# Designing a minibinder against dihydrodipicolinate reductase

The target is dihydrodipicolinate reductase from Alphaproteobacteria, possibly a single domain of it: MAYGAATVSLLAACLFATGPFSASAAAADPMAPKDIQATFFDGRSFTATTPSGVSFRIVFEADGTVRREPTTAKAGAKGEGTWTLGPDGFCTTWKGAKANCFTVTKAGPNAWSVMKGPELKATWTK

The starting design is a 93-residue minibinder: SEIDRVLANPDSTVDEIIEVVARQISRKFGGGRGVYEALRHDEEMPESVLDAMDDDQEVALLEFVVAIRRAERDGDRAALAAAARKLYDLVAS

The two are predicted to dock like this:
Amino acid sequence: MAYGAATVSLLAACLFATGPFSASAAAADPMAPKDIQATFFDGRSFTATTPSGVSFRIVFEADGTVRREPTTAKAGAKGEGTWTLGPDGFCTTWKGAKANCFTVTKAGPNAWSVMKGPELKATWTK
Amino acid sequence: SEIDRVLANPDSTVDEIIEVVARQISRKFGGGRGVYEALRHDEEMPESVLDAMDDDQEVALLEFVVAIRRAERDGDRAALAAAARKLYDLVAS
């Protein structure tokens, strides 16, 4: 019993596609919840800007309260609420709304990305 | 829908677009004529409305207010129509 091995000899030296994007293009590791609190939840105001370019002045108080005021319009979502730390970031509960939870990653020297899962929700700047 | 009819009509005014959106918000959340006044004149939205909106609806509200101002300043009707539809649909759902 002979079995034939009709092997096609390929002299191809290259086995790889060109130009795969690197996994290291991912954003920096999320900030630990304690670092978010220490950096931002100290009663000093900072700017939150949505991807659409709408901006708020926002203040997180150490006592667990938060407020925001639109800087682009008066009729907009002026708000008050509460915050808590979560396992991966922080959560806000605006008056009359469900709790929403986010992660924070550094995006530049004065910029942080506020994420809900993979979705950018706001950029914080100081 | 009412938003589809108004936006399909090229002769619809800024005021007519605001009225349709304000009516939808008022049906869902209340606030009455105060909703229209807040949108048209960029005044504080009734508290009952803001208390009832989720974050996406609140952002879309602000986008619409900004788009009204741009439409009046620059004539950008397309941006106004897009913001109006987004807010209307988010409130209708």
């Amino acid at each position: 019993m002979a079995y034939g091995a009709a092997t096609v000899s390929l002299l191809a030296a290259c086995l790889f596609a060109t130009g795969p994007f690197s996994a290291s293009a991912a954003a920096a590791d999320p900030m630990a919840p304690k670092d978010i609190q220490a950096t931002f939840f100290d009663g000093r105001s900072f700017t939150a800007t949505t991807p659409s370019g709408v901006s708020f002045r926002i203040v997180f108080e150490a006592d667990g309260t938060v407020r925001r005021e639109p800087t682009t319009a008066k009729a907009g979502a002026k708000g008050e609420g509460t915050w808590t730390l979560g396992p991966d970031g922080f959560c806000t509960t605006w008056k009359g709304a469900k709790a929403n939870c986010f992660t924070v990653t550094k995006a530049g020297p004065n910029a942080w990305s506020v994420m809900k899962g993979p979705e950018l929700k706001a950029t914080w700047t100081k | 829908s009412e938003i589809d009819r108004v936006l399909a009509n090229p002769d619809s005014t800024v005021d007519e677009i605001i009225e349709v959106v304000a009516r939808q918000i008022s049906r869902k959340f209340g606030g009455g004529r105060g909703v229209y006044e807040a949108l048209r004149h960029d005044e504080e939205m009734p508290e009952s409305v803001l208390d009832a909106m989720d974050d996406d609806q609140e952002v879309a509200l602000l986008e619409f207010v900004v788009a009204i101002r741009r439409a009046e300043r620059d004539g950008d009707r397309a941006a106004l129509a897009a913001a109006a539809r987004k807010l209307y649909d988010l409130v209708a759902s």

The target site includes strand residues Thr50, Val54, Phe56, Arg68 and Pro70, along with loop residues Ser52, Thr72 through Ala77, and Ala97. All structures and outcomes here are computed predictions, and none has been measured experimentally. Each round substitutes binder residues in the best design so far and is compared with that design.

## Round 1: D42W

What does tryptophan do at loop position 42?

D42W is expected to hurt. Asp42 packs against target Ala73 and Lys74 and hydrogen-bonds to the backbone of Lys74 and Ala75. Trp42 yields no reliable pose, perhaps because its rings cannot reproduce that compact polar fit.

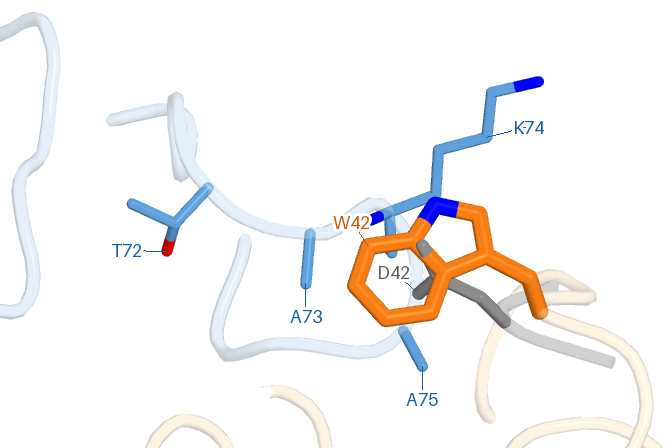
D42W overlaid on the earlier pose near target Thr72 to Ala75, with the old side chain gray, the new one orange and target residues blue. In every panel, a dashed line is a polar contact in that particular model; the discussion ignores those that don't recur across predictions.

## Round 2: D42V

How does valine fare there?

The prediction is weaker binding, again with an uncertain pose. Valine is small, but its side chain cannot hydrogen-bond, suggesting that size is not the only requirement.

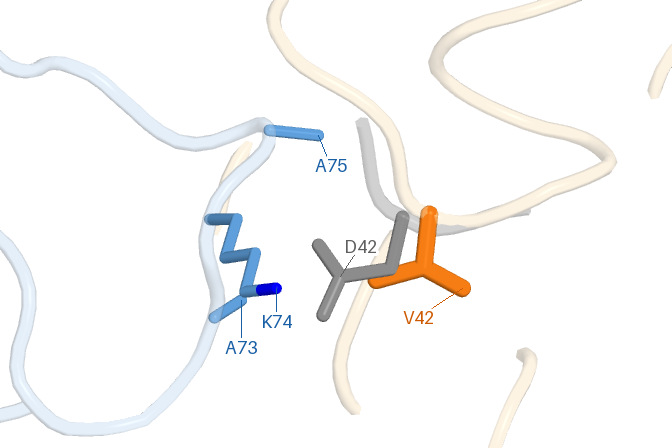
D42V overlaid on the earlier pose near target Ala73, Lys74 and Ala75.

## Round 3: D42N

And asparagine?

Predicted binding is essentially unchanged. Asn42 keeps the aspartate's contacts, and binder Glu58 adds a hydrogen bond to the target's Ala77 backbone. Shape and polarity seem to matter more than charge at 42. The design retains Asp42.

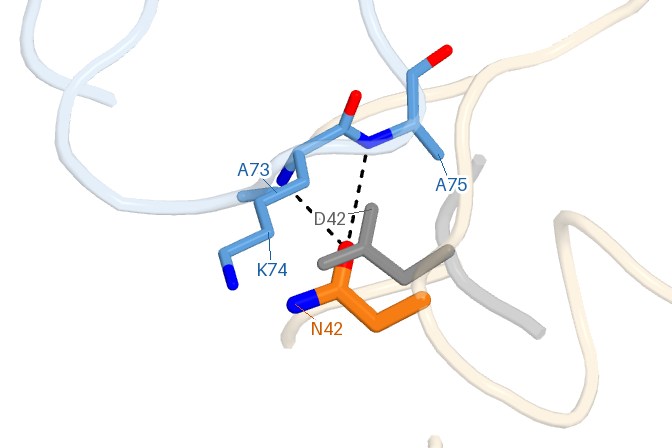
D42N beside target Ala73, Lys74 and Ala75.

## Round 4: E44P and V59F

What follows from a loop proline and a phenylalanine in helix 5?

The pair is predicted to strengthen binding greatly. Val59 packs against target Thr50 alone, whereas Phe59 also reaches the hydrophobic Val54 and Phe56. Pro44, like Glu44, only grazes target Lys74 and Ala75. Extra burial is a plausible reason, though proline may stiffen the loop and neither substitution is tested alone. Both carry forward.

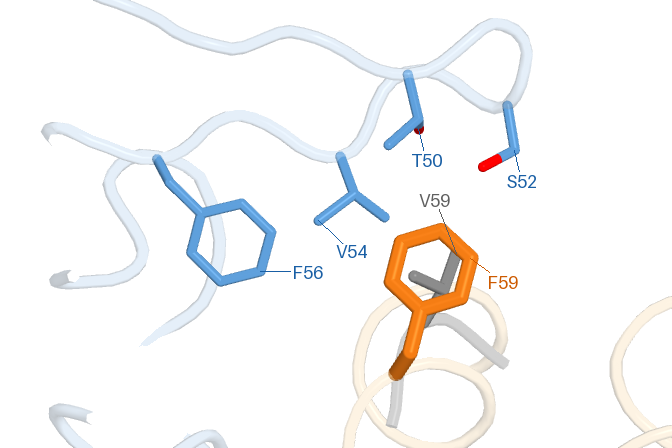
V59F beside target Thr50, Ser52, Val54 and Phe56.

## Round 5: D42Y and V65F

What about aromatics at 42 and at helix position 65?

Together they are expected to hurt badly. Tyr42 loses the aspartate's backbone hydrogen bonds and merely brushes target Lys74. Phe65 adds target Ala75 to the valine's Ala73 contact, but binder Phe59 loses target Val54. Either substitution could be responsible.

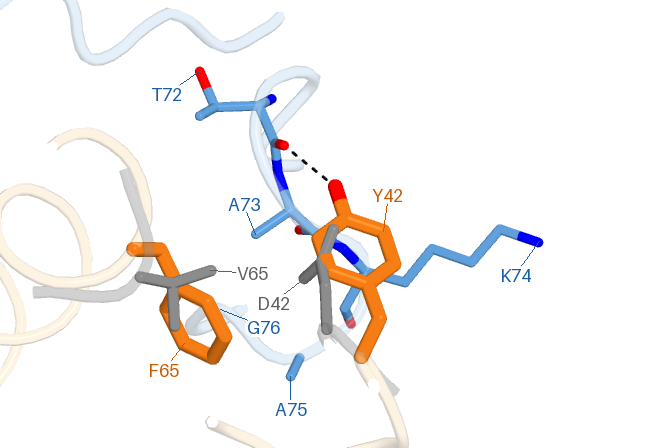
D42Y and V65F near target Thr72 to Gly76.

## Round 6: E63I

How does isoleucine do at position 63 in helix 5?

It is predicted to weaken binding sharply. Glu63 hydrogen-bonds to target Ser52 and packs against Ser52 and Val54. Ile63 gives no dependable pose, possibly because it offers the serine no polar partner.

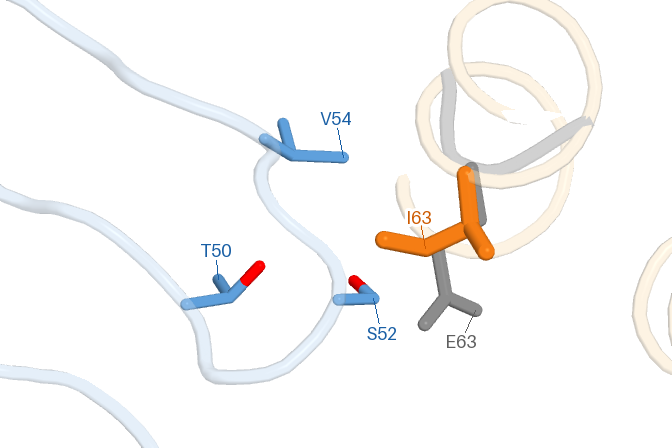
E63I overlaid on the earlier pose near target Thr50, Ser52 and Val54.

## Round 7: D55N

What does neutralizing Asp55 in helix 5 do?

D55N is expected to help, and it is kept. The salt bridge to target Arg68 becomes a hydrogen bond, and Asn55 also packs against target Ala97. A neutral amide may be easier to draw out of water while still pairing with the arginine.

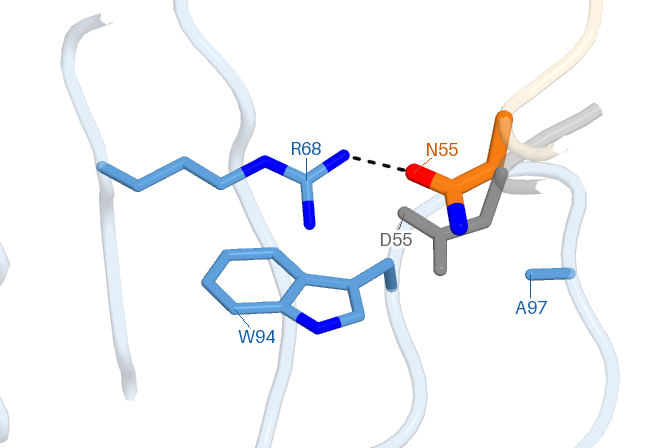
D55N near target Arg68, Trp94 and Ala97.

## Round 8: M45E

What happens with glutamate at loop position 45?

This substitution is expected to hurt severely. Met45 rests on target Ala75, while Glu45 leaves the placement unresolved. A carboxylate is probably a poor neighbor for the alanine's methyl group.

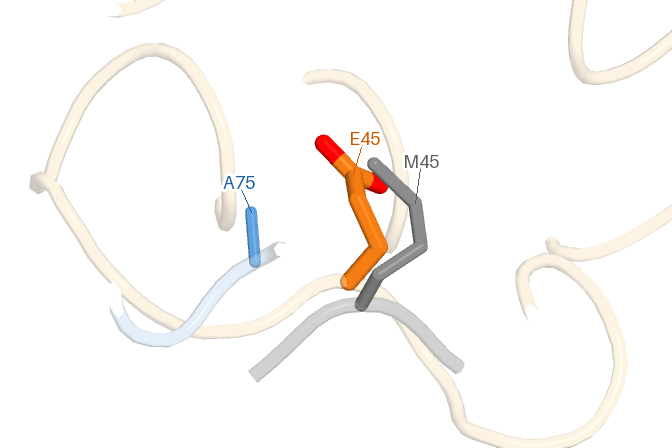
M45E overlaid on the earlier pose near target Ala75.

## Round 9: E58D

What does shortening Glu58 in helix 5 do?

It is predicted to strengthen binding. Glu58 hardly reaches target Ala77, whereas Asp58 packs against it. Binder Leu61 also gains target Ala75, and binder Leu62 gains target Thr72. The shorter side chain may let the helix settle closer. E58D joins the best design so far.

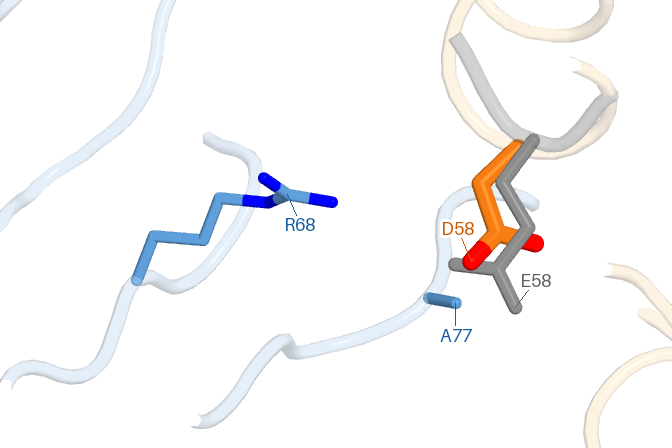
E58D near target Arg68 and Ala77.

## Round 10: N55D

What if aspartate returns at 55?

The reversal is expected to hurt. Asp55 restores the salt bridge to target Arg68 and still touches Ala97, so that packing alone cannot explain asparagine's advantage. Binder Val66 gains target Val54, but binder Asp58 loses target Ala77. Repulsion between the nearby aspartates might contribute. Asn55 stays.

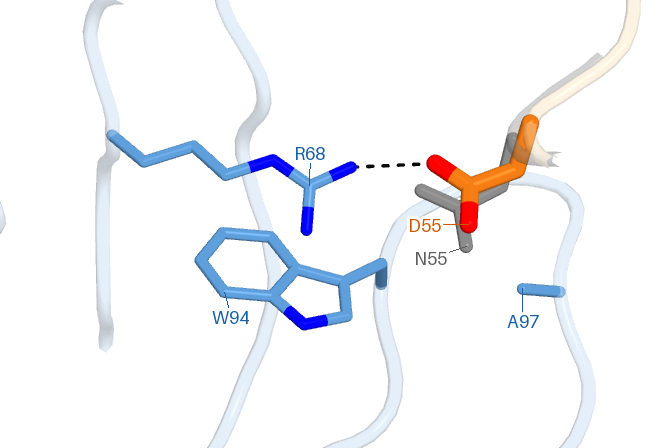
N55D near target Arg68, Trp94 and Ala97.

## Round 11: E43W and R70T

How do a loop tryptophan and a threonine in helix 5 fare together?

Much weaker binding is predicted, with no trustworthy pose. Glu43 only skims target Lys74 and Ala75, while Arg70 hydrogen-bonds to the target's Ser52 backbone. Threonine may be too short for that bond, or tryptophan may disturb the loop.

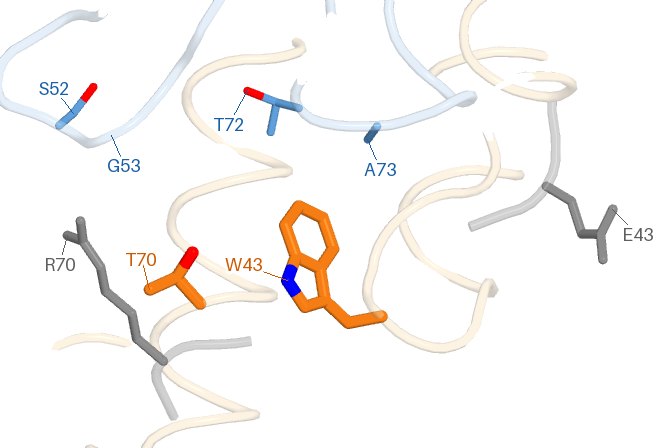
R70T and E43W overlaid on the earlier pose near target Ser52, Gly53, Thr72 and Ala73.

## Round 12: E63M

What does methionine do at 63?

It is expected to hurt greatly, and the pose becomes uncertain. Methionine is unbranched and flexible like glutamate, so the likelier problem is losing the hydrogen bond to target Ser52.

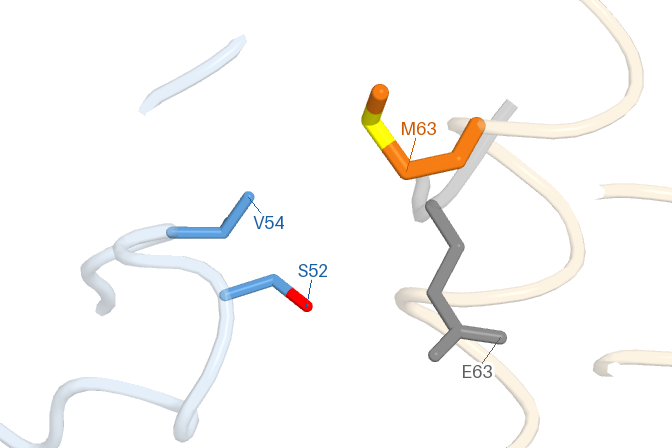
E63M near target Ser52 and Val54.

## Round 13: L50F and E63R

What about phenylalanine in helix 4 with arginine at 63?

The combination is predicted to weaken binding heavily and gives no convincing pose. Leu50 packs against target Ala77, where a ring might crowd the loop. Arginine reverses the charge of Glu63, the partner of target Ser52. Their effects cannot be separated.

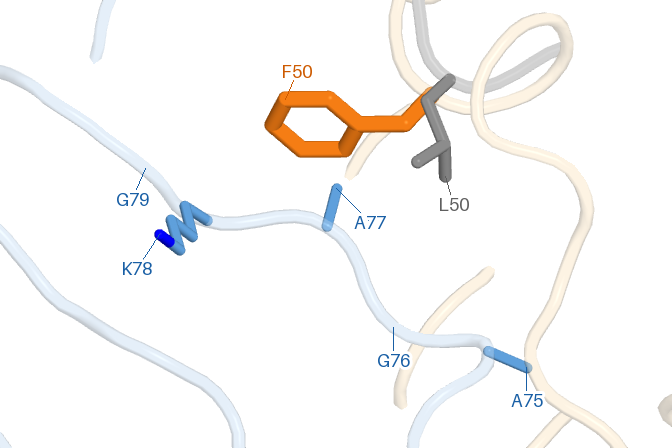
L50F overlaid on the earlier pose near target Ala75 to Gly79.

## Round 14: R69K

What does exchanging arginine for lysine in helix 5 do?

R69K is expected to hurt substantially. Arg69 hydrogen-bonds to the target's Thr72 backbone, but Lys69 makes no lasting contact. Binder Met45, Asn55 and Leu62 lose target Ala75, Ala97 and Thr72 respectively, although binder Phe59 gains target Arg68. Charge is preserved, so arginine's reach and hydrogen-bonding geometry probably matter.

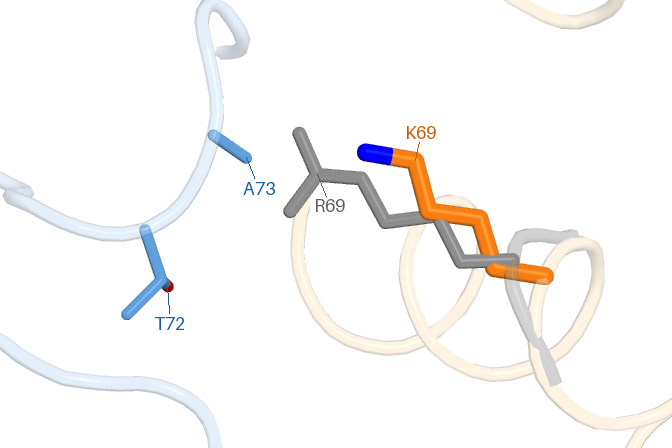
R69K near target Thr72 and Ala73.

## Round 15: E63I

How does isoleucine at 63 fare with Asn55 and Asp58 present?

Once more it is predicted to weaken binding sharply, leaving no reliable pose. Those substitutions apparently cannot compensate for removing the glutamate's bond to target Ser52.

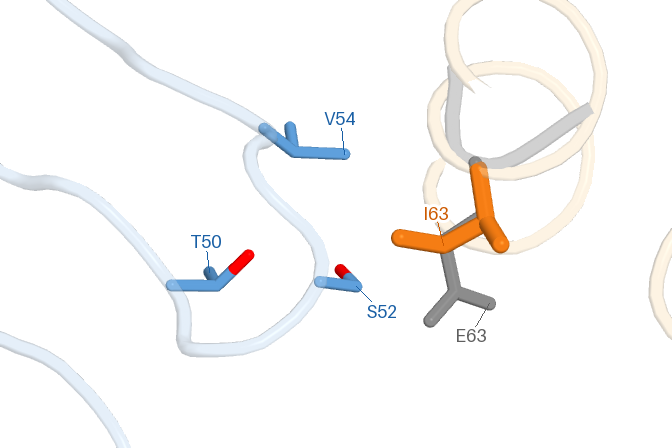
E63I overlaid on the earlier pose near target Thr50, Ser52 and Val54.

## Round 16: M45F

What does an aromatic ring do at 45?

M45F is expected to hurt a great deal. Phe45 still packs against target Ala75, and binder Asp42 gains Ala73 packing and a bond to the Ala75 backbone. However, binder Asp58 loses target Ala77 and binder Leu62 loses target Thr72. Hydrophobicity alone seems insufficient, and methionine's flexibility may matter too.

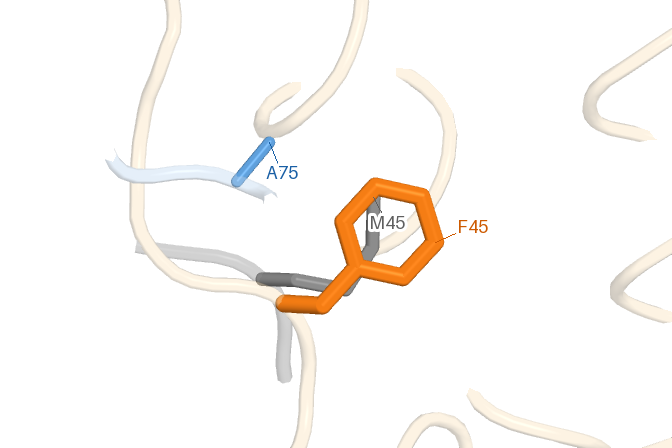
M45F beside target Ala75.

## Round 17: P44W and L62W

What happens with tryptophans at loop position 44 and helix position 62?

Predicted binding falls steeply, and no clear pose emerges. Pro44 is peripheral, but Leu62 nestles among target Val54, Phe56, Pro70, Thr72 and Gly76. Tryptophan may overfill that space, though the loop substitution could also contribute.

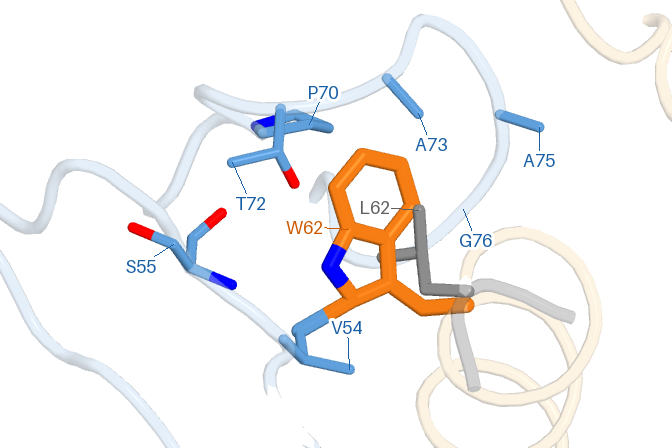
L62W near target Val54, Pro70, Thr72 and Gly76.

## Round 18: A38Y

How does tyrosine do at position 38 in helix 3?

It is predicted to weaken binding markedly. Ala38 just brushes target Ala75, whereas Tyr38 packs against Ala73. Binder Leu50 gains target Gly76, but binder Met45 and Leu61 lose target Ala75, and binder Leu62 loses Gly76. The ring may shift how the target loop sits.

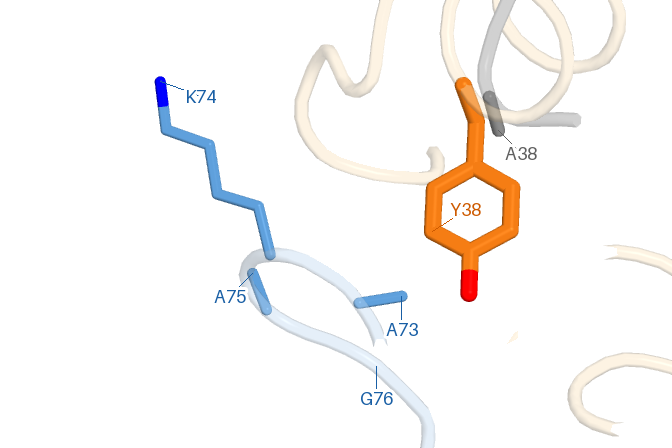
A38Y near target Ala73 to Gly76.

## What this target wants from a binder

The best design overall carries E44P, D55N, E58D and V59F, and is predicted to bind far more strongly than the start, with a confidently modelled interface: SEIDRVLANPDSTVDEIIEVVARQISRKFGGGRGVYEALRHDEPMPESVLDAMDNDQDFALLEFVVAIRRAERDGDRAALAAAARKLYDLVAS

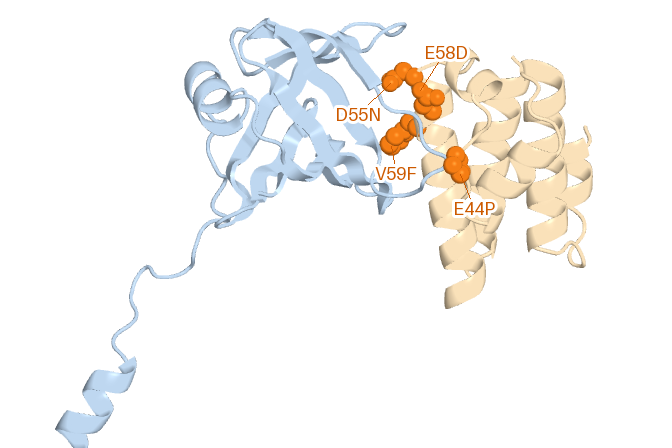
The final complex, with the target pale blue, the binder pale orange and side chains that differ from the start as orange spheres.

The predictions favor a hydrophobic center on helix 5, with binder Phe59 against target Thr50 and Val54, and binder Leu62 between the target's strands and loop. Binder Met45 and Leu61 cover target Ala75, while binder Leu50 and the short Asp58 meet target Ala77.

Around this center, they favor specific polar partners: binder Glu63 and Arg70 for target Ser52, Arg69 for the target's Thr72 backbone, and neutral Asn55 for target Arg68. Binder position 42 suits aspartate or asparagine, which can bond to the target loop's backbone.

They argue against nonpolar residues at binder position 63, lysine at 69, glutamate at 45, and added aromatic bulk at 38, 42 or 45, beside the target loop.